Designing a small binder for bacterial beta-hydroxyacyl-ACP dehydratase

This site on bacterial beta-hydroxyacyl-ACP dehydratase posed a mixed chemical problem. An exposed strand edge offered backbone groups needing hydrogen-bond partners, while the neighboring helices and loops offered aromatic and aliphatic side chains needing cover from water. A binder had to serve both surfaces at once. All structures and binding effects described here, however plausible, were computed rather than measured.

Target sequence: MTYAELSHAEKVERILKVLPQQKPFRYVDNIDYLDEEKVVGSYTFREDEWFYQGHFPGNPITPGVILLESMAQIGIASLAIHLFFLANRNPEDRITFFQSANVDFLYPVRPGDKVIVKAQKTFFKMGKIKADVQMYLSDETVVAKGTVIGMGVKKG

Starting binder sequence: MSARVREEDGRTIIELEGDDFRFRFSFTPDNPEAALIRQLIEDPDVDPEAVISFLEEAGRRSPLFRRLLRAFERWLRE

Predicted starting complex, target first:
């Protein structure tokens, strides 16, 4: 059975198994939709996330760079892995790193908030993936949006 | 490599640039993360160890945070 013939749940399981980020820096709980152009995923920030102790005492707010990490894991890394599998290529031979990001942080995300990331691929060639990304709360408040470019390089 | 902070229409713009990466972040005017970053860049008396400790924790498994840590450390020594 080829990867393309797997169920959505089976595809997501394989993608999340290969995704290089691990706890406490994994910021994807689910991938709810995935095709060759788009991905929708989610993560719920827990009350006990390590960064809330220092950011900020008495006023916990998720750092913008953590929101960016979640958008990248869902919108860039997961989608690139999916596209590698569809092309019958091994995504484990490469790591994806940020080449650039242009992101507006529009609304605070706090402990207990669920964020939903929607990403639309605009480019995938020559080891580079570019996507437009949006992150929003369950009530549809947009908390961040922008463009992220990742580039895969061969592991060591 | 450079790190710059500026104000534009009340938003805080942070730009980080190196040979193989480019980041631009914008924050709303009342965002406390942006206020901290501005304070770190503009106030020589701020305690950089707290910021470094945060970035080191974040950077252990994230290439993004590792790049940010190196840029921030370099900026502090200039």
């Amino acid at each position: 059975m080829t990867y393309a013939e797997l169920s959505h749940a089976e595809k997501v399981e394989r993608i999340l198994k290969v995704l290089p980020q691990q706890k406490p820096f994994r910021y994807v709980d689910n991938i709810d939709y995935l095709d060759e152009e788009k991905v929708v995923g989610s993560y719920t920030f827990r009350e006990d996330e390590w960064f809330y102790q220092g950011h900020f005492p008495g006023n916990p707010i998720t750092p913008g760079v953590i929101l960016l990490e979640s958008m990248a894991q869902i919108g860039i890394a997961s989608l690139a892995i999916h596209l590698f599998f569809l092309a019958n290529r091994n995504p484990e031979d490469r790591i994806t790193f940020f080449q650039s990001a242009n992101v507006d942080f529009l609304y605070p995300v706090r402990p207990g908030d669920k964020v939903i990331v929607k990403a639309q691929k605009t480019f995938f060639k020559m080891g580079k993936i570019k996507a437009d990304v949006q992150m929003y709360l369950s009530d549809e408040t947009v908390v961040a949006k922008g463009t992220v470019i990742g580039m895969g390089v061969k592991k060591g | 490599m450079s790190a710059r902070v500026r104000e534009e229409d009340g938003r805080t713009i942070i730009e980080l640039e190196g040979d193989d990466f480019r980041f631009r972040f914008s924050f709303t005017p009342d965002n406390p993360e942006a206020a901290l970053i501005r304070q770190l860049i503009e106030d020589p008396d701020v305690d950089p160890e707290a910021v470094i400790s945060f970035l080191e924790e974040a950077g252990r498994r994230s290439p993004l945070f590792r790049r940010l840590l190196r840029a921030f450390e370099r900026w502090l020594r200039e």

In the starting model, the third strand of the 78-residue binder paired with the target's edge, with binder R22, R24 and S26 hydrogen-bonding to the backbone between target Q99 and F105. The binder's three helices lay against nonpolar groups that included target W50, F56, V65 and F98. Each mutant was made from the best design so far, called the current lead, and compared with it.

1. The first change was E33F, in the binder's first helix, where the glutamate rested against target H55 and P63 and hydrogen-bonded to the backbone of target G64. Incorporating E33F was predicted to reduce affinity. The mutant could not be placed on the target with confidence, so its contacts were unknown. A phenyl ring cannot replace that hydrogen bond, which may explain the loss.

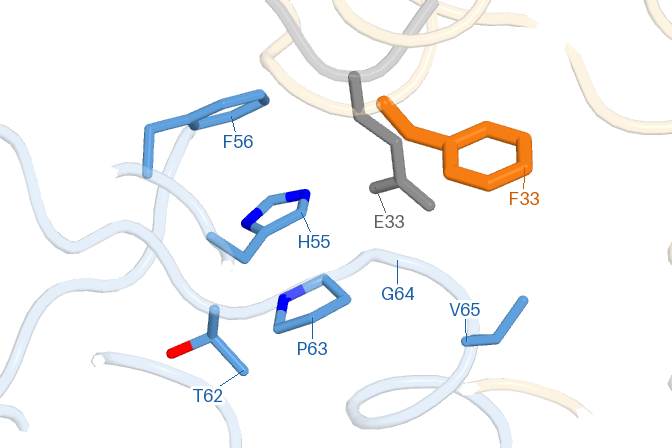
E33F near target H55, P63 and G64, with the old side chain gray, the new one orange and target residues blue. These views use one predicted model apiece and draw its polar contacts as dashes; only those that persist from model to model count as bonds in the text.

2. E57Y altered a glutamate in the binder's second helix that lay against target W50. With E57Y, predicted binding weakened. Although an aromatic partner for tryptophan looks reasonable, the model gave no reliable arrangement of the complex, and the cause remained unclear.

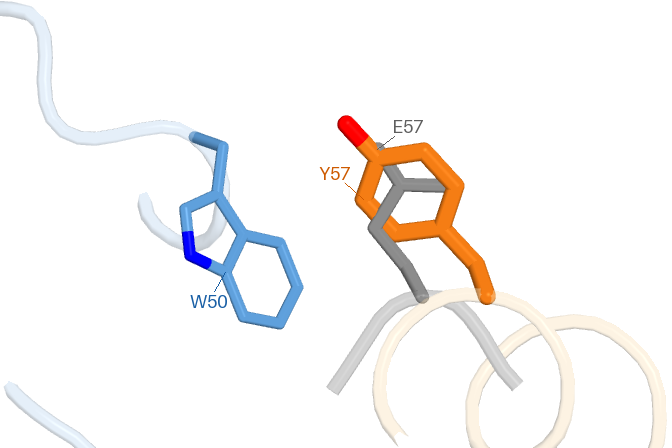
E57Y beside target W50.

3. E33P returned to the binder glutamate that touched target H55, P63 and G64. Our calculations indicated that E33P disfavored complex formation, and the binding geometry was again uncertain. Like phenylalanine, proline offers no side-chain hydrogen bond, and it may also have strained the helix.

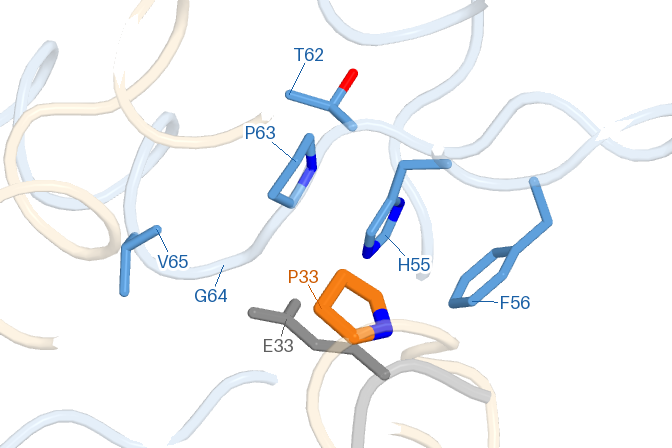
E33P overlaid on the earlier design's pose, near target H55, P63 and G64.

4. L64F changed a leucine in the binder's third helix that contacted target L68 and F98. The computed verdict was a far better binder, and this mutant became the current lead. The new ring kept target F98 but left L68, while binder E33 gained contact with target F56 and binder A58 with target F25. A broader, aromatic face probably suited F98 and may have helped seat the other helices.

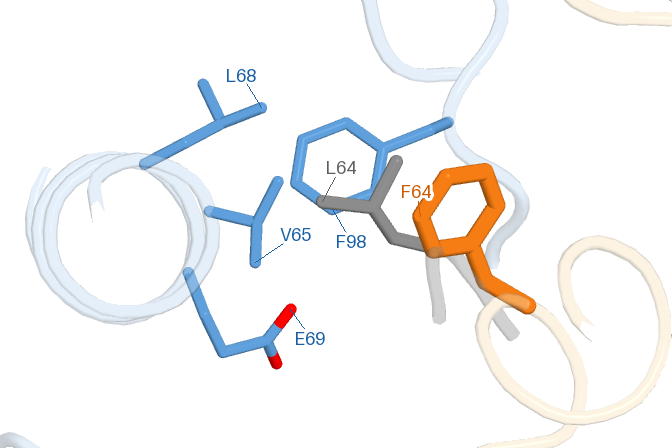
L64F among target V65, L68, E69 and F98.

5. E49Q removed a charge from the binder's second helix, at a position with no persistent target contact. Incorporating E49Q was predicted to boost affinity, so it joined L64F in the current lead. The glutamine made no lasting contact either. An effect on overall charge or on the helix was possible, but the interface did not explain the gain.

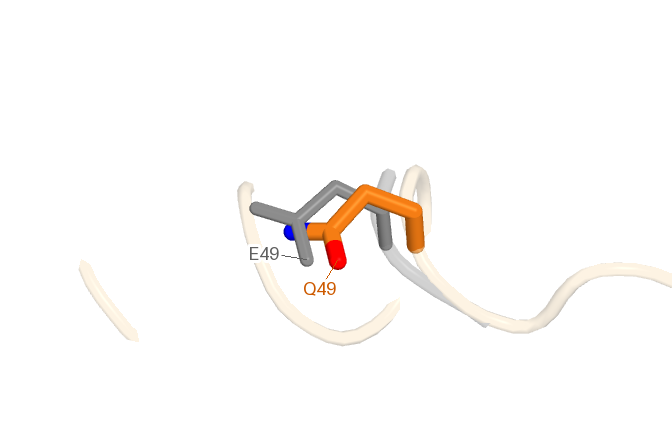
E49Q, with no target residue close enough to be drawn.

6. L36E placed a carboxylate in the binder's first helix, where the leucine only grazed target F56. With L36E, predicted binding weakened sharply, and no dependable model of the complex emerged. So light a contact hardly accounted for so large a loss. The leucine may have supported the binder's own fold, or the charge may have been costly to bury.

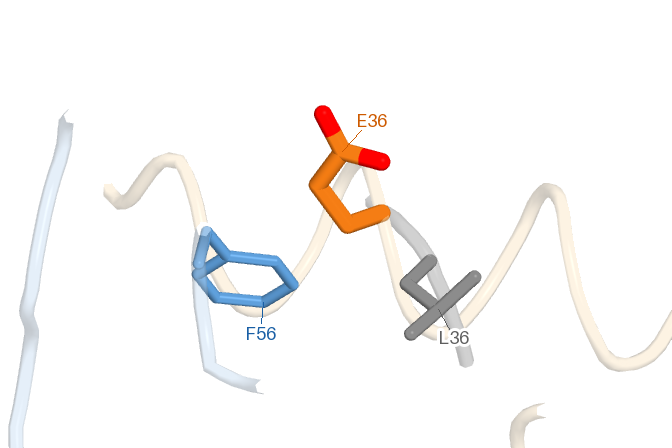
L36E overlaid on the earlier design's pose, beside target F56.

7. R11D reversed a charge on the binder's second strand, where the arginine hydrogen-bonded to the backbone of target F105. Our calculations indicated that R11D disfavored complex formation. The aspartate made no stable target contact, and binder S26 lost its hydrogen bond to target D104, although binder T28 gained a backbone bond to F105. Aspartate was probably too short, and it could not act as a donor as arginine had.

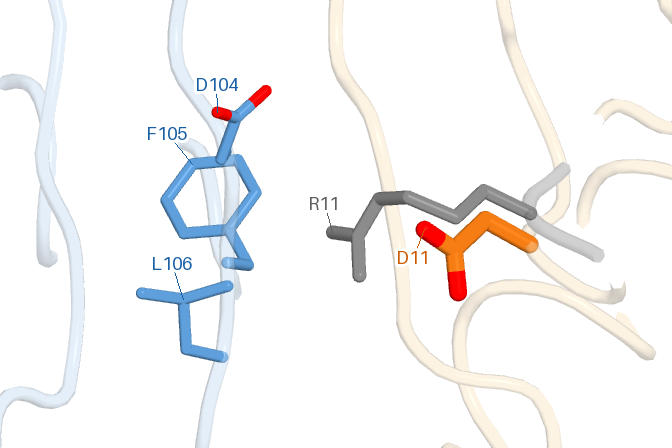
R11D near target D104, F105 and L106.

8. S26E altered the binder's pairing strand, where the serine made backbone hydrogen bonds with target V103 and F105 and also hydrogen-bonded to target D104. The prediction marked this mutant as a far worse binder. Its position on the target was unresolved, but replacing a hydroxyl with a carboxylate next to D104 plausibly turned attraction into repulsion.

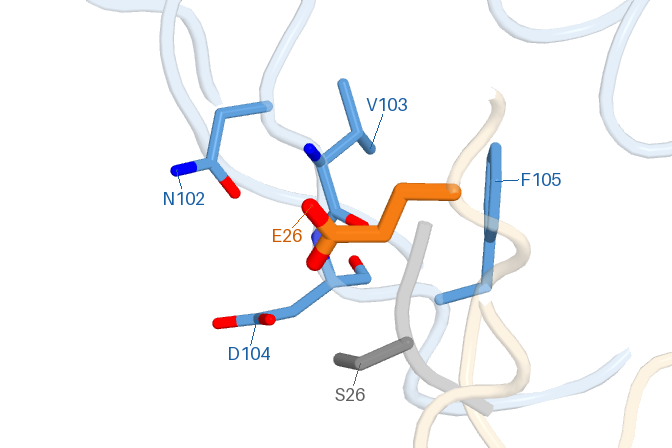
S26E overlaid on the earlier design's pose, along target N102, V103, D104 and F105.

9. R61Y changed an arginine in the binder's second helix that leaned on target P24 and F25. Incorporating R61Y was predicted to raise affinity, and the current lead now carried L64F/E49Q/R61Y. The tyrosine kept the same partners, and binder P63 gained contact with target I95. A rigid ring probably covered proline and phenylalanine better than a flexible, charged chain did.

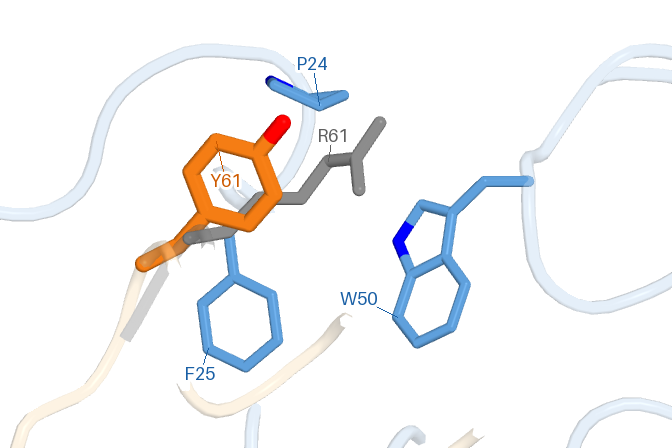
R61Y near target P24, F25 and W50.

10. R24K changed a residue in the binder's pairing strand. The arginine bonded to the backbone of target A101 and V103, touched and hydrogen-bonded to target N102, and formed a salt bridge with target D104. With R24K, predicted binding held steady, and the change was not adopted. Lysine kept the backbone bonds and the packing against N102 but lost the hydrogen bond to N102 and the salt bridge. Those polar links apparently added little, perhaps because water competed for them.

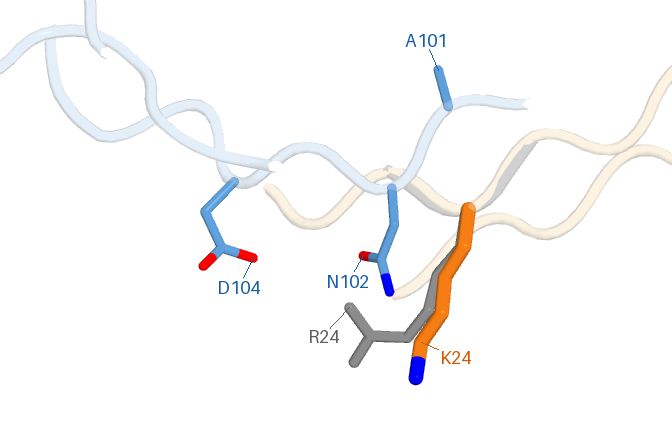
R24K near target A101, N102 and D104.

11. S26E was tried again on the current lead, whose serine paired with target V103 and F105 and both touched and hydrogen-bonded to target D104. Our calculations indicated that S26E strongly disfavored complex formation. This time the contacts could be read: the backbone pairing survived, but the glutamate sat close to the like charge of D104. Binder P63 also lost target I95 and F97, while binder T28 gained a backbone bond to target F105. The model supported repulsion as the likely cause of both S26E results.

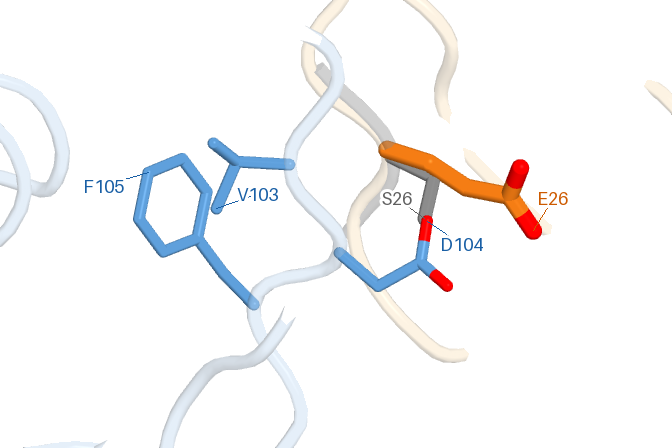
S26E beside target V103, D104 and F105.

12. D20E lengthened an acidic residue in a binder loop that only brushed target F98 and Q99. The computed verdict was a neutral change, and the current lead stood. Glutamate touched the same residues just as lightly, suggesting that extra reach offered nothing here.

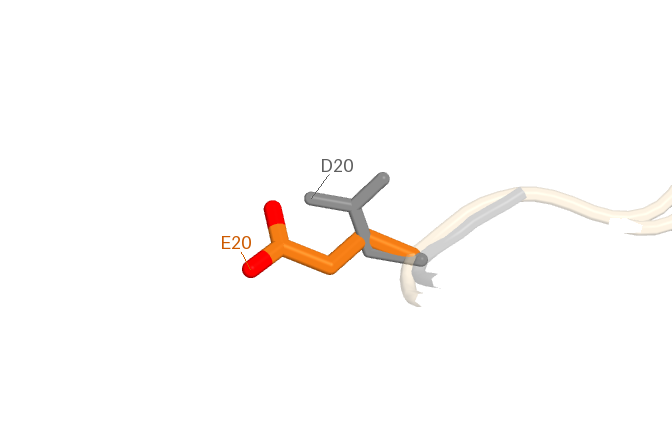
D20E, with no target residue near enough to appear.

13. E33H replaced the binder glutamate that now packed against target H55, F56 and P63 while hydrogen-bonding to the backbone of target G64. Incorporating E33H was predicted to reduce affinity greatly. Histidine bonded to the backbone of target T62 and G64 and touched H55, P63 and G64, but it lost F56. Binder F25 also lost target V65, and binder P63 lost target I95. A hydrogen bond alone thus seemed insufficient. All three replacements were uncharged or largely so, and all were rings, so the site probably preferred glutamate's charge, its slender shape, or both.

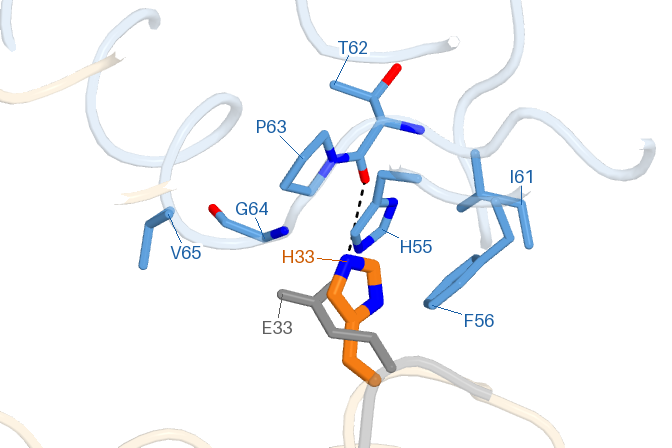
E33H among target H55, F56, T62, P63 and G64.

14. D20N removed the charge from the binder loop residue at the fringe of target F98 and Q99. With D20N, predicted binding stayed about level, and the change was left out. Asparagine made the same faint contacts, though binder P63 lost target I95. Together with D20E, this suggested that neither length nor charge mattered much here.

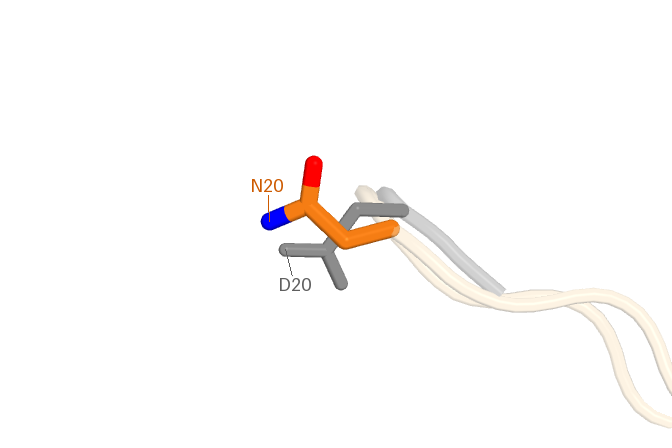
D20N, with no target residue within drawing range.

15. A58L enlarged an alanine in the binder's second helix that touched target F25 and W50. Our calculations indicated that A58L was neutral toward complex formation, so alanine stayed. Leucine kept both partners, and binder F65 gained target F98, but binder F25 lost target V65 and binder F54 lost target F51 and I66. The added bulk seemed to redistribute the packing without improving it.

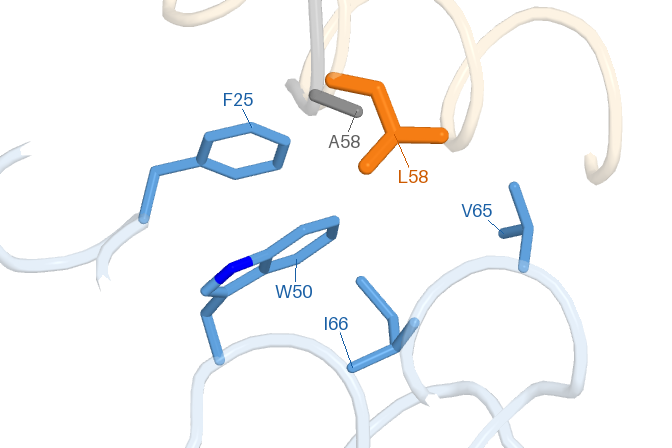
A58L near target F25, W50, V65 and I66.

16. R67A shortened an arginine in the binder's third helix that lay against target F97. The prediction marked this mutant as a worse binder, and it was set aside. Alanine had no lasting target contact. Binder S26 stopped packing against target D104 and binder P32 against target F56, although binder T28 gained a backbone bond to target F105. The long arginine had probably given F97 useful cover.

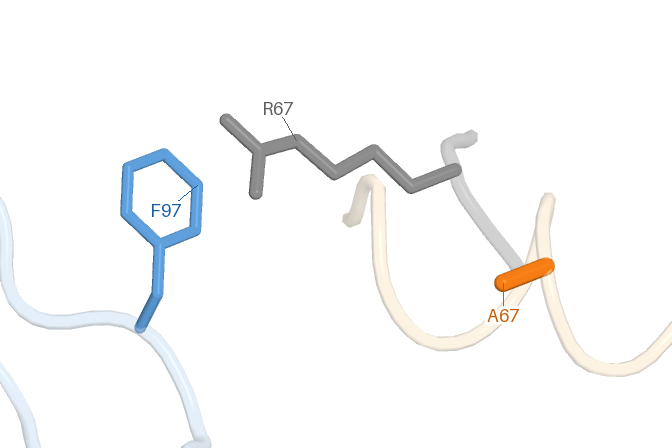
R67A beside target F97.

The best design overall carried E49Q/R61Y/L64F. It was predicted to bind far better than the starting design, with a confidently modelled interface.

Final binder sequence: MSARVREEDGRTIIELEGDDFRFRFSFTPDNPEAALIRQLIEDPDVDPQAVISFLEEAGRYSPFFRRLLRAFERWLRE

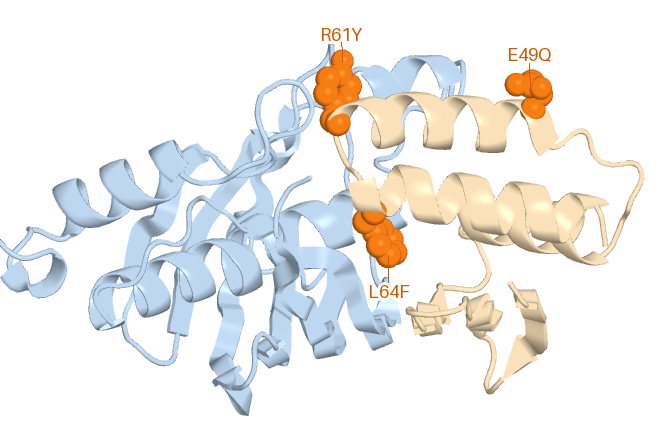
The whole final complex, with the target pale blue, the binder pale orange and the side chains that differ from the start as orange spheres.

Taken together, the predictions favored a paired strand flanked by aromatic packing. Binder residues 22, 24 and 26 supplied the backbone pairing, with a small hydroxyl preferred at 26 beside target D104 and a long donor at 11 reaching target F105. Binder F23, F25, F54 and F65 covered nonpolar surface throughout, though they were never varied. Aromatic rings were favored at binder 64, against target F97 and F98, and at 61, against target P24 and F25. The models also preferred glutamate at binder 33 and 57, leucine at 36, arginine at 67 and, for unclear reasons, glutamine at 49, while positions 20, 24 and 58 tolerated the changes tried. They argued against acids at binder 11, 26 and 36, rings at 33, tyrosine at 57, and trimming the side chain that covered target F97 from position 67.